# Antibody Fv variants against a Calditrichota Hpt domain-containing protein

The target is an Hpt domain-containing protein from Calditrichota.

Target sequence: MADKLLDYNDALERLGGDEEFLNELLEELLGQVDENLSQIEQALKSQDYENLKSLAHSLKGASANLNVTRMATHFMELEKRGSEHNIAGADDLLQRVKTDRDELAAFLQRN

Starting antibody Fv: VH: QVQLVQSGAEVKKPGSSVKVSCKASGGSIYYVAVHWVRQAPGQGLEWIGRILLILGLINYNQKFKGRATITADKSTSTAYMELSSLRSEDTAVYYCARSRRYYNDVLKYWGQGTLVTVSS VL: QIQLTQSPSSLSASVGDRVTITCSASSSVKYIYWYQQKPGKAPKAWIYYTSNLQSGVPSRFSGSGSGTDYTLTISSLQPEDFATYYCQQTDKFPWTFGGGTKVEIK

The two are predicted to dock like this:
């Protein structure tokens, strides 16, 4: 579903039911997003399309690999802006990623 | 059950490069970190870096100043470490090691080691 | 980077002795890991998360500590325990090992 952040149970099944391990991988993903958000903001300000594309591509792949599908979609859209040399709507997409990041952090705290 | 099998010993000249392979069996290298650690003759252990394929994350010891390149191939379950611009002080046994699990976990599985000798 | 200082660098003890190895970190770390290495062999994981024994490690081994000061203790030394023991931290890159403690049997 487009409004679902994370398909946790499917990701867990792929890891053989190892919940502690999946949570550790999700924590690492969260850290990577946090480390790279400021760089994405800077790439938008300076219109550094190659760096925007590269950072977004990496975080899209990592998000998708852990079934954080909504966040992966938002990074895909940011990557697209970098590829097309067009930052229209990119500030809104960055805000959506920040919301995704906050929702993921809240999910991991409940677990 | 998990086994890491490394490529054979190598003798290299200063200024050249070496690429050591590490093939895993009995477990995946996609969901776990694979590390490279070296040990010069009579010396202690030195961490070179790690790769975590599922996140595309690679970390290096800054000491190697971009001379080390760590890669991995999910389809063959093989990790690689290439060290360029070799010097005599790079003579060491090079180990690959796999964590038990990702993130701050002990290096439970070790390859047999690959002796790299750098001499004129 | 975080330096780990092991003490002593070597020791000799008799079978049955209690042996203590220390690992001191230059700044606080959350956990210390221990490895055993015998000549010509790869290191073996021995203790993880400061105090948890790896599968197959005899109960005469124990680990303890917090902050900057950690220990590995062998309560009753056996002939098969002669080896070099290394501590390791994973709190800050680069990951570092202690210089090792060689344990010899008298």
């Amino acid at each position: 579903m487009a409004d679902k952040l994370l398909d946790y149970n499917d990701a867990l099944e792929r890891l053989g039911g190892d919940e502690e391990f999946l949570n550790e991988l999700l924590e690492e993903l969260l850290g990577q997003v946090d480390e790279n958000l400021s760089q994405i903001e800077q790439a938008l300000k300076s219109q550094d399309y190659e760096n925007l594309k590269s950072l977004a591509h990496s975080l899209k792949g990592a998000s998708a690999n852990l079934n954080v599908t909504r966040m992966a979609t938002h990074f895909m859209e940011l990557e697209k802006r970098g590829s097309e040399h067009n930052i229209a709507g990119a500030d809104d997409l960055l805000q959506r990623v920040k919301t995704d990041r906050d929702e993921l952090a809240a999910f991991l705290q409940r677990n | 059950q998990v086994q890491l099998v490394q490529s054979g010993a190598e003798v290299k000249k200063p200024g050249s490069s070496v690429k050591v392979s590490c093939k895993a069996s009995g477990g995946s290298i996609y969901y776990v970190a694979v590390h490279w650690v070296r040990q010069a003759p009579g010396q202690g252990l030195e961490w070179i870096g790690r790769i975590l394929l599922i996140l595309g994350l690679i970390n290096y010891n800054q000491k190697f100043k971009g001379r080390a390149t760590i890669t991995a191939d999910k389809s063959t379950s093989t990790a690689y470490m290439e060290l360029s611009s070799l010097r005599s002080e790079d003579t060491a046994v090079y180990y690959c090691a796999r964590s038990r699990r990702y993130y701050n976990d002990v290096l439970k599985y070790w390859g047999q080691g690959t002796l790299v000798t750098v001499s004129s | 980077q975080i330096q780990l200082t092991q003490s002593p660098s070597s020791l000799s003890a008799s079978v049955g002795d209690r042996v203590t190895i220390t690992c001191s970190a230059s700044s606080s770390v959350k956990y210390i890991y221990w490895y055993q290495q015998k000549p010509g062999k790869a290191p073996k994981a021995w203790i993880y998360y400061t105090s948890n024994l790896q599968s197959g490690v005899p109960s005469r081994f124990s680990g303890s500590g917090s902050g900057t000061d950690y220990t590995l203790t062998i309560s009753s030394l056996q002939p098969e325990d002669f080896a070099t023991y290394y501590c390791q931290q994973t709190d800050k890159f680069p990951w570092t090992f202690g210089g090792g403690t060689k344990v010899e049997i008298k």

All structures and binding effects described here are computed, not measured.

Trial 1. Our model estimates that H:Tyr30→Trp leaves binding about the same. (H: and L: mark the binder's heavy and light chains, each numbered sequentially; unprefixed residues are the target's.) In CDR-H1, the tyrosine hydrogen-bonds to Asn65, whereas the tryptophan only grazes it, which suggests that this bond contributes little. The starting design remains the template, the best design so far and the one on which the next change is made.

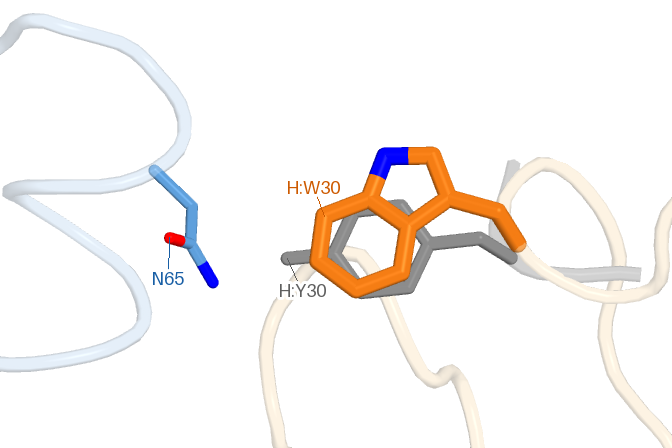
H:Tyr30→Trp beside target Asn65, with the old side chain in gray, the new one in orange and the target residue in blue. Here and below, any dashes link polar atoms that lie close in one sampled model; some don't hold up in repeat predictions, and the text doesn't count them.

Trial 2. Following H:Arg101→His + H:Tyr103→Trp, the target is expected to be bound worse than by the template. In CDR-H3, H:Arg101 lies against Glu20 and forms a salt bridge with it, while H:Tyr103 only brushes Glu24 and Glu28. The variant cannot be placed reliably on the target, so its contacts are unknown. A shorter, mostly neutral histidine would struggle to keep the salt bridge, but either change could be responsible. Neither is kept.

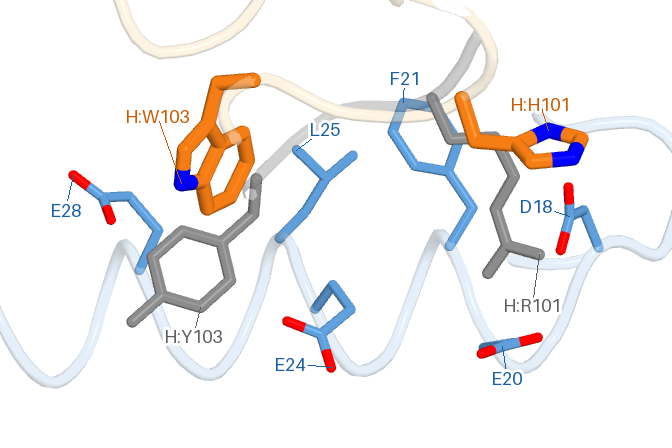
H:Arg101→His + H:Tyr103→Trp, with target Asp18, Glu20, Phe21, Glu24, Leu25 and Glu28.

Trial 3. The H:Tyr103→Asn variant is predicted to bind the target far better. Where the tyrosine makes only glancing contact with Glu24 and Glu28, the asparagine hydrogen-bonds to Glu24 through both its backbone and its side chain. A compact amide probably lets the loop settle against this acidic helix in a way that a bulky ring does not. This variant becomes the template.

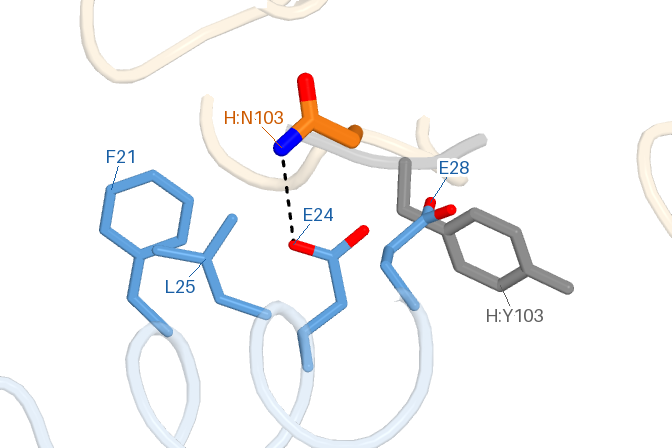
H:Tyr103→Asn, with target Phe21, Glu24, Leu25 and Glu28.

Trial 4. If we introduce H:Ile54→Asn, we can expect far looser binding. In the template, this CDR-H2 isoleucine makes a backbone hydrogen bond to Asn65, and in the starting design it also rests against Leu25, Asn65 and Leu66. With asparagine, no dependable arrangement of the complex emerges. Asparagine has the same backbone groups, so the likelier problem is a polar side chain near the target's leucines. The isoleucine stays.

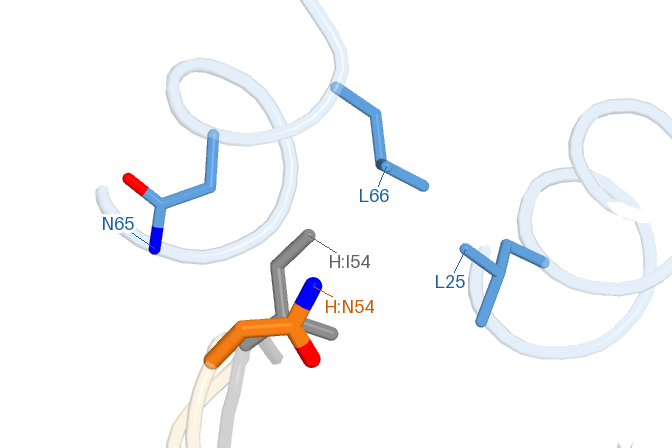
H:Ile54→Asn overlaid on the template's pose, with target Leu25, Asn65 and Leu66.

Trial 5. For H:Asn103→Gly, the predicted outcome is a large loss of affinity. The template holds Glu24 through the backbone and side chain of H:Asn103, whereas the variant's position on the target is uncertain. Glycine removes the amide and adds flexibility, and either could unsettle the loop. Simply removing the original tyrosine's bulk therefore seems insufficient, and the asparagine is retained.

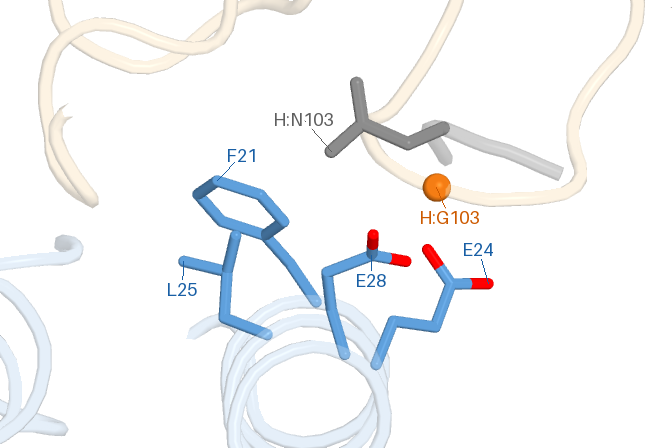
H:Asn103→Gly, with target Phe21, Glu24, Leu25 and Glu28.

Trial 6. With H:Arg101→Phe, the modelled association with the target deteriorates sharply. In the current template, the arginine's salt bridge is to Asp18, in a target loop, rather than to Glu20. The phenylalanine variant has no well-defined binding mode. Its ring offers bulk but neither charge nor hydrogen-bond donors, which probably makes it a poor partner for a carboxylate. The change is dropped.

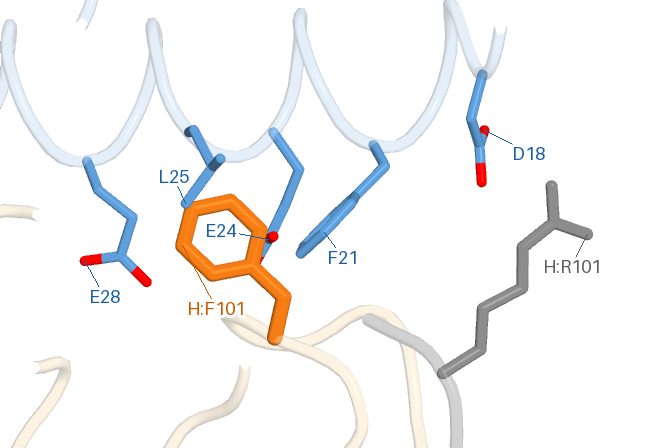
H:Arg101→Phe overlaid on the template's pose, with target Asp18, Phe21, Glu24, Leu25 and Glu28.

Trial 7. Our model estimates that H:Tyr102→Trp greatly diminishes binding. This CDR-H3 tyrosine hydrogen-bonds to Glu20 and nestles among Glu20, Phe21 and Glu24. Tryptophan sits further along the helix, against Phe21, Glu24, Leu25 and Glu28. The bond to Glu20 disappears, as does the backbone hydrogen bond from neighboring H:Asn103 to Glu24. The larger ring appears to find room at the expense of the loop's polar contacts, and the template keeps its tyrosine.

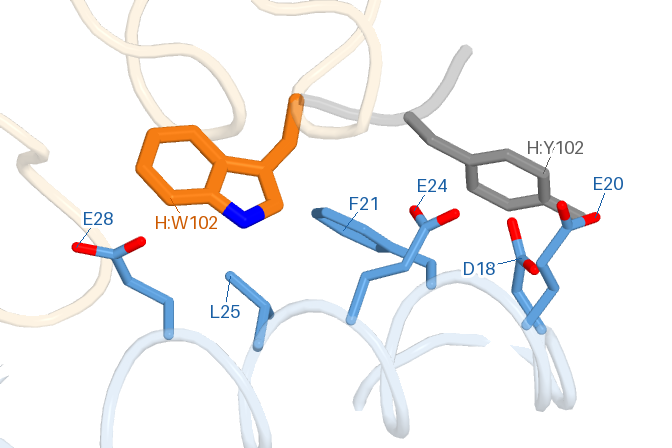
H:Tyr102→Trp, with target Asp18, Glu20, Phe21, Glu24, Leu25 and Glu28.

Trial 8. Following H:Tyr31→Val, the target is expected to be bound about as well as by the template. At this CDR-H1 position, tyrosine and valine both rest against Leu15 and Phe21. That nonpolar patch seems to be served just as well by a small branched side chain as by an aromatic ring. With no clear gain, the template is unchanged.

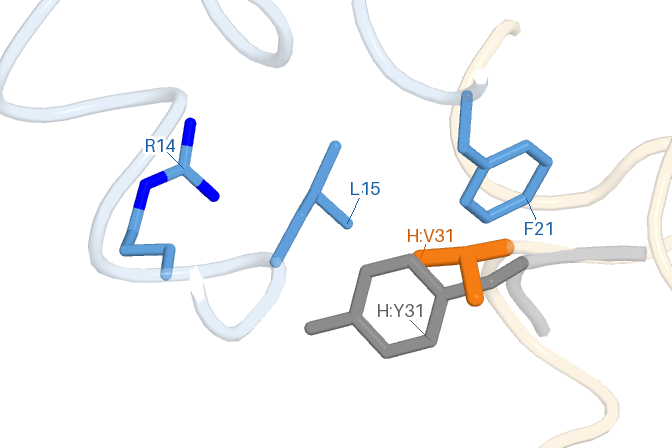
H:Tyr31→Val, with target Arg14, Leu15 and Phe21.

Trial 9. The H:Asn103→Lys variant is predicted to bind the target far worse. It gives up the asparagine that hydrogen-bonds to Glu24, and its own contacts cannot be assigned with confidence. Lysine might look attractive beside a glutamate, but its long, flexible chain probably cannot reproduce the geometry of the short amide. Fit appears to matter more than charge here, and the asparagine stays.

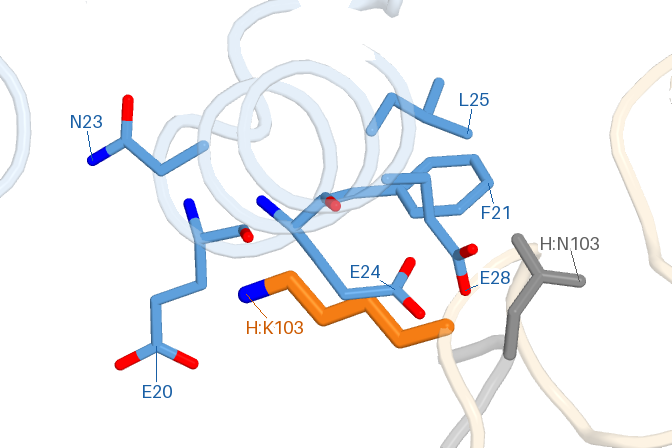
H:Asn103→Lys overlaid on the template's pose, with target Glu20, Phe21, Asn23, Glu24, Leu25 and Glu28.

Trial 10. If we introduce H:Ile54→Gln, the computed binding becomes much looser. The isoleucine's backbone bonds to Asn65, but the glutamine variant yields no trustworthy complex for comparison. Both a shorter and a longer amide now fare badly here, suggesting that the position needs isoleucine's nonpolar character, its branched shape, or both. The change is set aside.

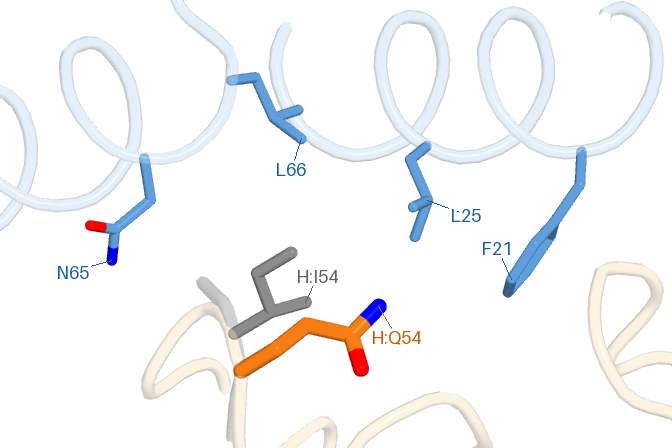
H:Ile54→Gln overlaid on the template's pose, with target Phe21, Leu25, Asn65 and Leu66.

Trial 11. For H:Arg101→Tyr, the predicted outcome is a steep loss of affinity. Tyrosine cannot form the arginine's salt bridge with Asp18, and the variant finds no convincing position on the target. Since phenylalanine also fares badly, adding a hydroxyl to the ring seems no substitute for arginine's charge and reach. The arginine is retained.

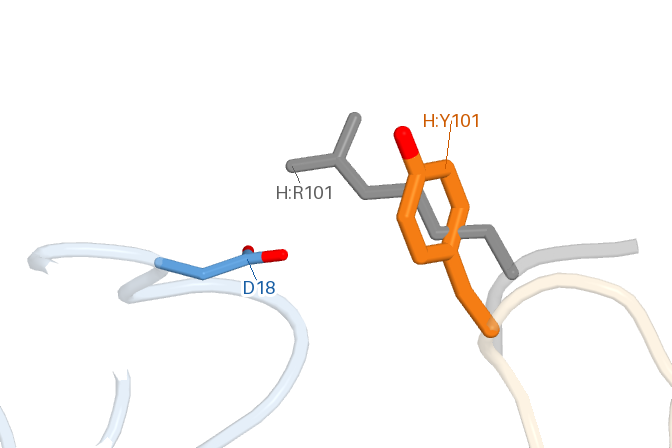
H:Arg101→Tyr, with target Asp18.

Trial 12. With H:Arg50→His + H:Leu57→Phe, the modelled association deteriorates severely. In the template's CDR-H2, H:Arg50 forms a salt bridge with Glu28 and H:Leu57 leans on Gln32. The variant's placement is too uncertain to show what replaces these contacts. Loss of the charge pair and crowding by the new phenyl ring are both plausible, but this trial cannot separate them. Neither change is carried forward.

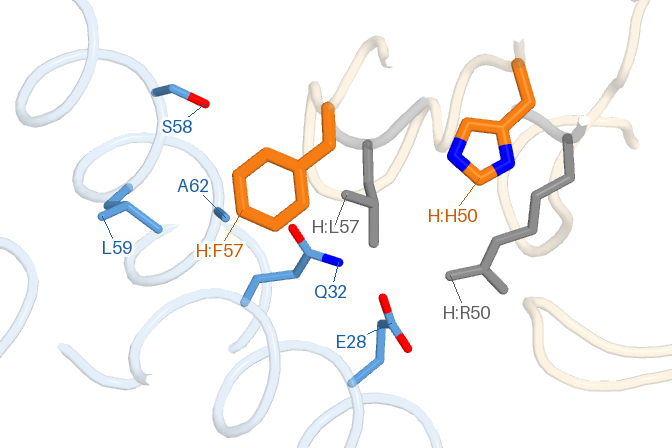
H:Arg50→His + H:Leu57→Phe, with target Glu28, Gln32, Ser58, Leu59 and Ala62.

Trial 13. Our model estimates that H:Arg100→Gln boosts binding. Neither residue at this CDR-H3 position touches the target consistently, so direct contacts do not explain the gain. Elsewhere, H:Leu57 now meets Ser58, H:Arg101 lies against Phe21, and H:Tyr102 moves its hydrogen bond from Glu20 to Asp18. The effect may be indirect, through the shape or seating of the loop. This variant becomes the template.

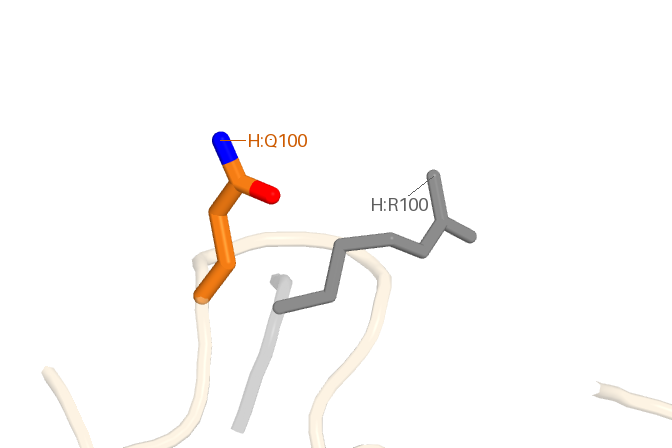
H:Arg100→Gln with the old binder overlaid on the new pose and no target residue near enough to draw.

Trial 14. Following H:Arg50→Thr, the target is expected to be bound far worse than by the template. Short, neutral threonine cannot replace the salt bridge to Glu28, and no reliable bound structure emerges. Because this change is made alone, it shows that the arginine itself matters to the prediction, probably through that charge pair. Its loss could also account for trial 12, though the effect of H:Leu57→Phe remains unknown. The arginine stays.

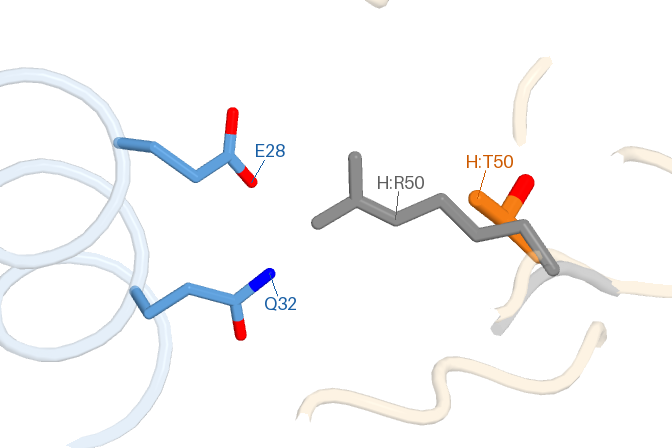
H:Arg50→Thr overlaid on the template's pose, with target Glu28 and Gln32.

Trial 15. The H:Leu55→Val + H:Arg101→Asn variant is predicted to bind the target much worse. In the template, H:Leu55 of CDR-H2 fits among Glu28, Ala62 and Leu66, while H:Arg101 pairs with Asp18 and lies against Phe21. How the variant would sit is unresolved. Valine has less reach than leucine, and asparagine lacks arginine's length and charge. Given the earlier results at H:Arg101, the loss need not come from the valine. Both changes are dropped.

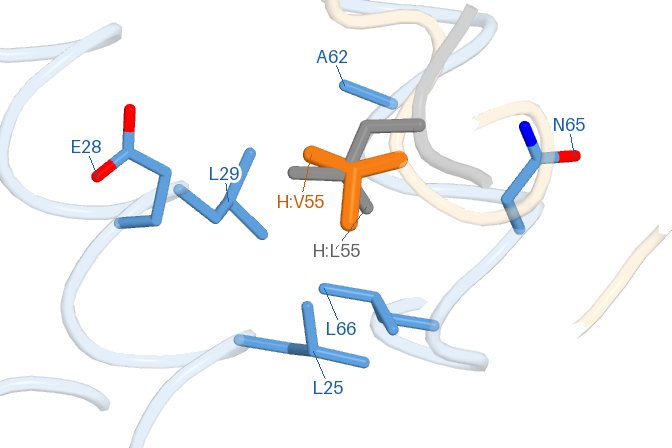
H:Leu55→Val, with target Leu25, Glu28, Leu29, Ala62, Asn65 and Leu66.

Trial 16. If we introduce H:Tyr102→Ile, we can expect looser binding. The tyrosine hydrogen-bonds to Asp18, presses against Asp18, Glu20 and Phe21, and makes a backbone hydrogen bond to Glu24. Isoleucine contacts only Phe21 and Leu25. Around it, H:Arg101 leaves Asp18 and Phe21 for a salt bridge with Glu24, and H:Asn104 loses its backbone bond to Glu24. New contacts of H:Ile54 with Phe21 and H:Asn103 with Glu24 apparently do not compensate. As with tryptophan, replacing the tyrosine seems to disturb the surrounding polar network, and the template stands.

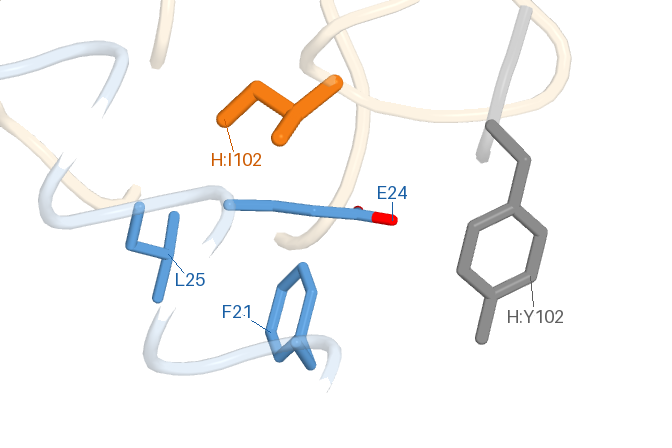
H:Tyr102→Ile with the old binder overlaid on the new pose, beside target Phe21, Glu24 and Leu25.

Trial 17. For H:Asn104→Lys + L:Phe93→Tyr, the predicted outcome is a gain of affinity. In CDR-H3, lysine keeps the backbone hydrogen bond to Glu24 but gives up the asparagine's packing there and its hydrogen bond to Glu28. In CDR-L3, the phenylalanine rests on Glu35, whereas the tyrosine only skims Glu28. Elsewhere, H:Ile54 gains contact with Leu66 and H:Arg101 gains a hydrogen bond to the backbone of Leu15, while H:Leu57 leaves Ser58 and Ala62 and H:Asn59 loses its hydrogen bond to Gln32. Added positive charge may suit this acidic surface, but these mixed contacts give no clear explanation, and neither change can be credited alone. Both are kept.

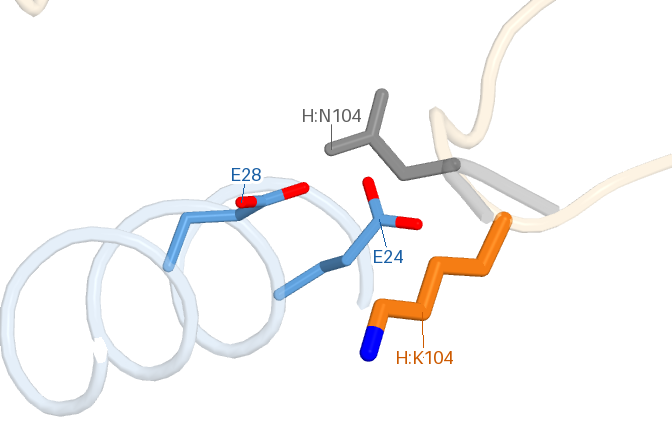
H:Asn104→Lys, with target Glu24 and Glu28.

The highest-ranked design in the series carries H:Arg100→Gln + H:Tyr103→Asn + H:Asn104→Lys + L:Phe93→Tyr. It is predicted to bind far better than the starting design, and its interface is modelled with confidence.

Final sequence: VH: QVQLVQSGAEVKKPGSSVKVSCKASGGSIYYVAVHWVRQAPGQGLEWIGRILLILGLINYNQKFKGRATITADKSTSTAYMELSSLRSEDTAVYYCARSQRYNKDVLKYWGQGTLVTVSS VL: QIQLTQSPSSLSASVGDRVTITCSASSSVKYIYWYQQKPGKAPKAWIYYTSNLQSGVPSRFSGSGSGTDYTLTISSLQPEDFATYYCQQTDKYPWTFGGGTKVEIK

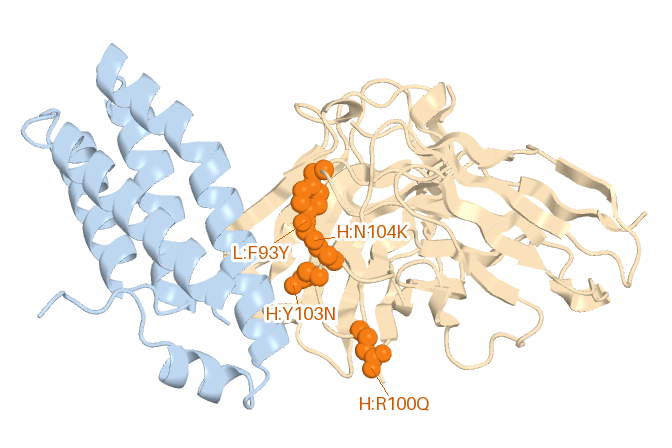
The whole final complex, with the target in pale blue, the binder in pale orange and the side chains that differ from the start as orange spheres.

Against this largely helical, acidic site, the predictions favor an interface carried by CDR-H2 and CDR-H3, with positive charge in specific places. H:Arg50 pairs with Glu28 and H:Arg101 with Asp18, and every variant that replaces either ranks lower. Charge is not favored everywhere: glutamine outranks arginine at H:100, and asparagine far outranks lysine at H:103. Along CDR-H3, the preferred residues are tyrosine at H:102, whose ring meets Phe21 and whose hydroxyl can bond to a carboxylate, and a compact asparagine at H:103. The backbones of H:103 and H:104 hold Glu24, although lysine at H:104 is supported only together with tyrosine at L:93.

The predictions also favor nonpolar side chains facing the target's hydrophobic patches. Isoleucine is preferred at H:54, beside Leu66. H:Leu55 reaches Leu29, Ala62 and Leu66, though it is never varied alone. CDR-H1 looks more tolerant, accepting tryptophan at H:30 and valine at H:31, over Leu15 and Phe21. The changes to avoid, on these predictions, are removing the arginine at H:50 or H:101, placing an amide at H:54, replacing H:Tyr102 with tryptophan or isoleucine, and putting glycine, lysine or the original tyrosine at H:103.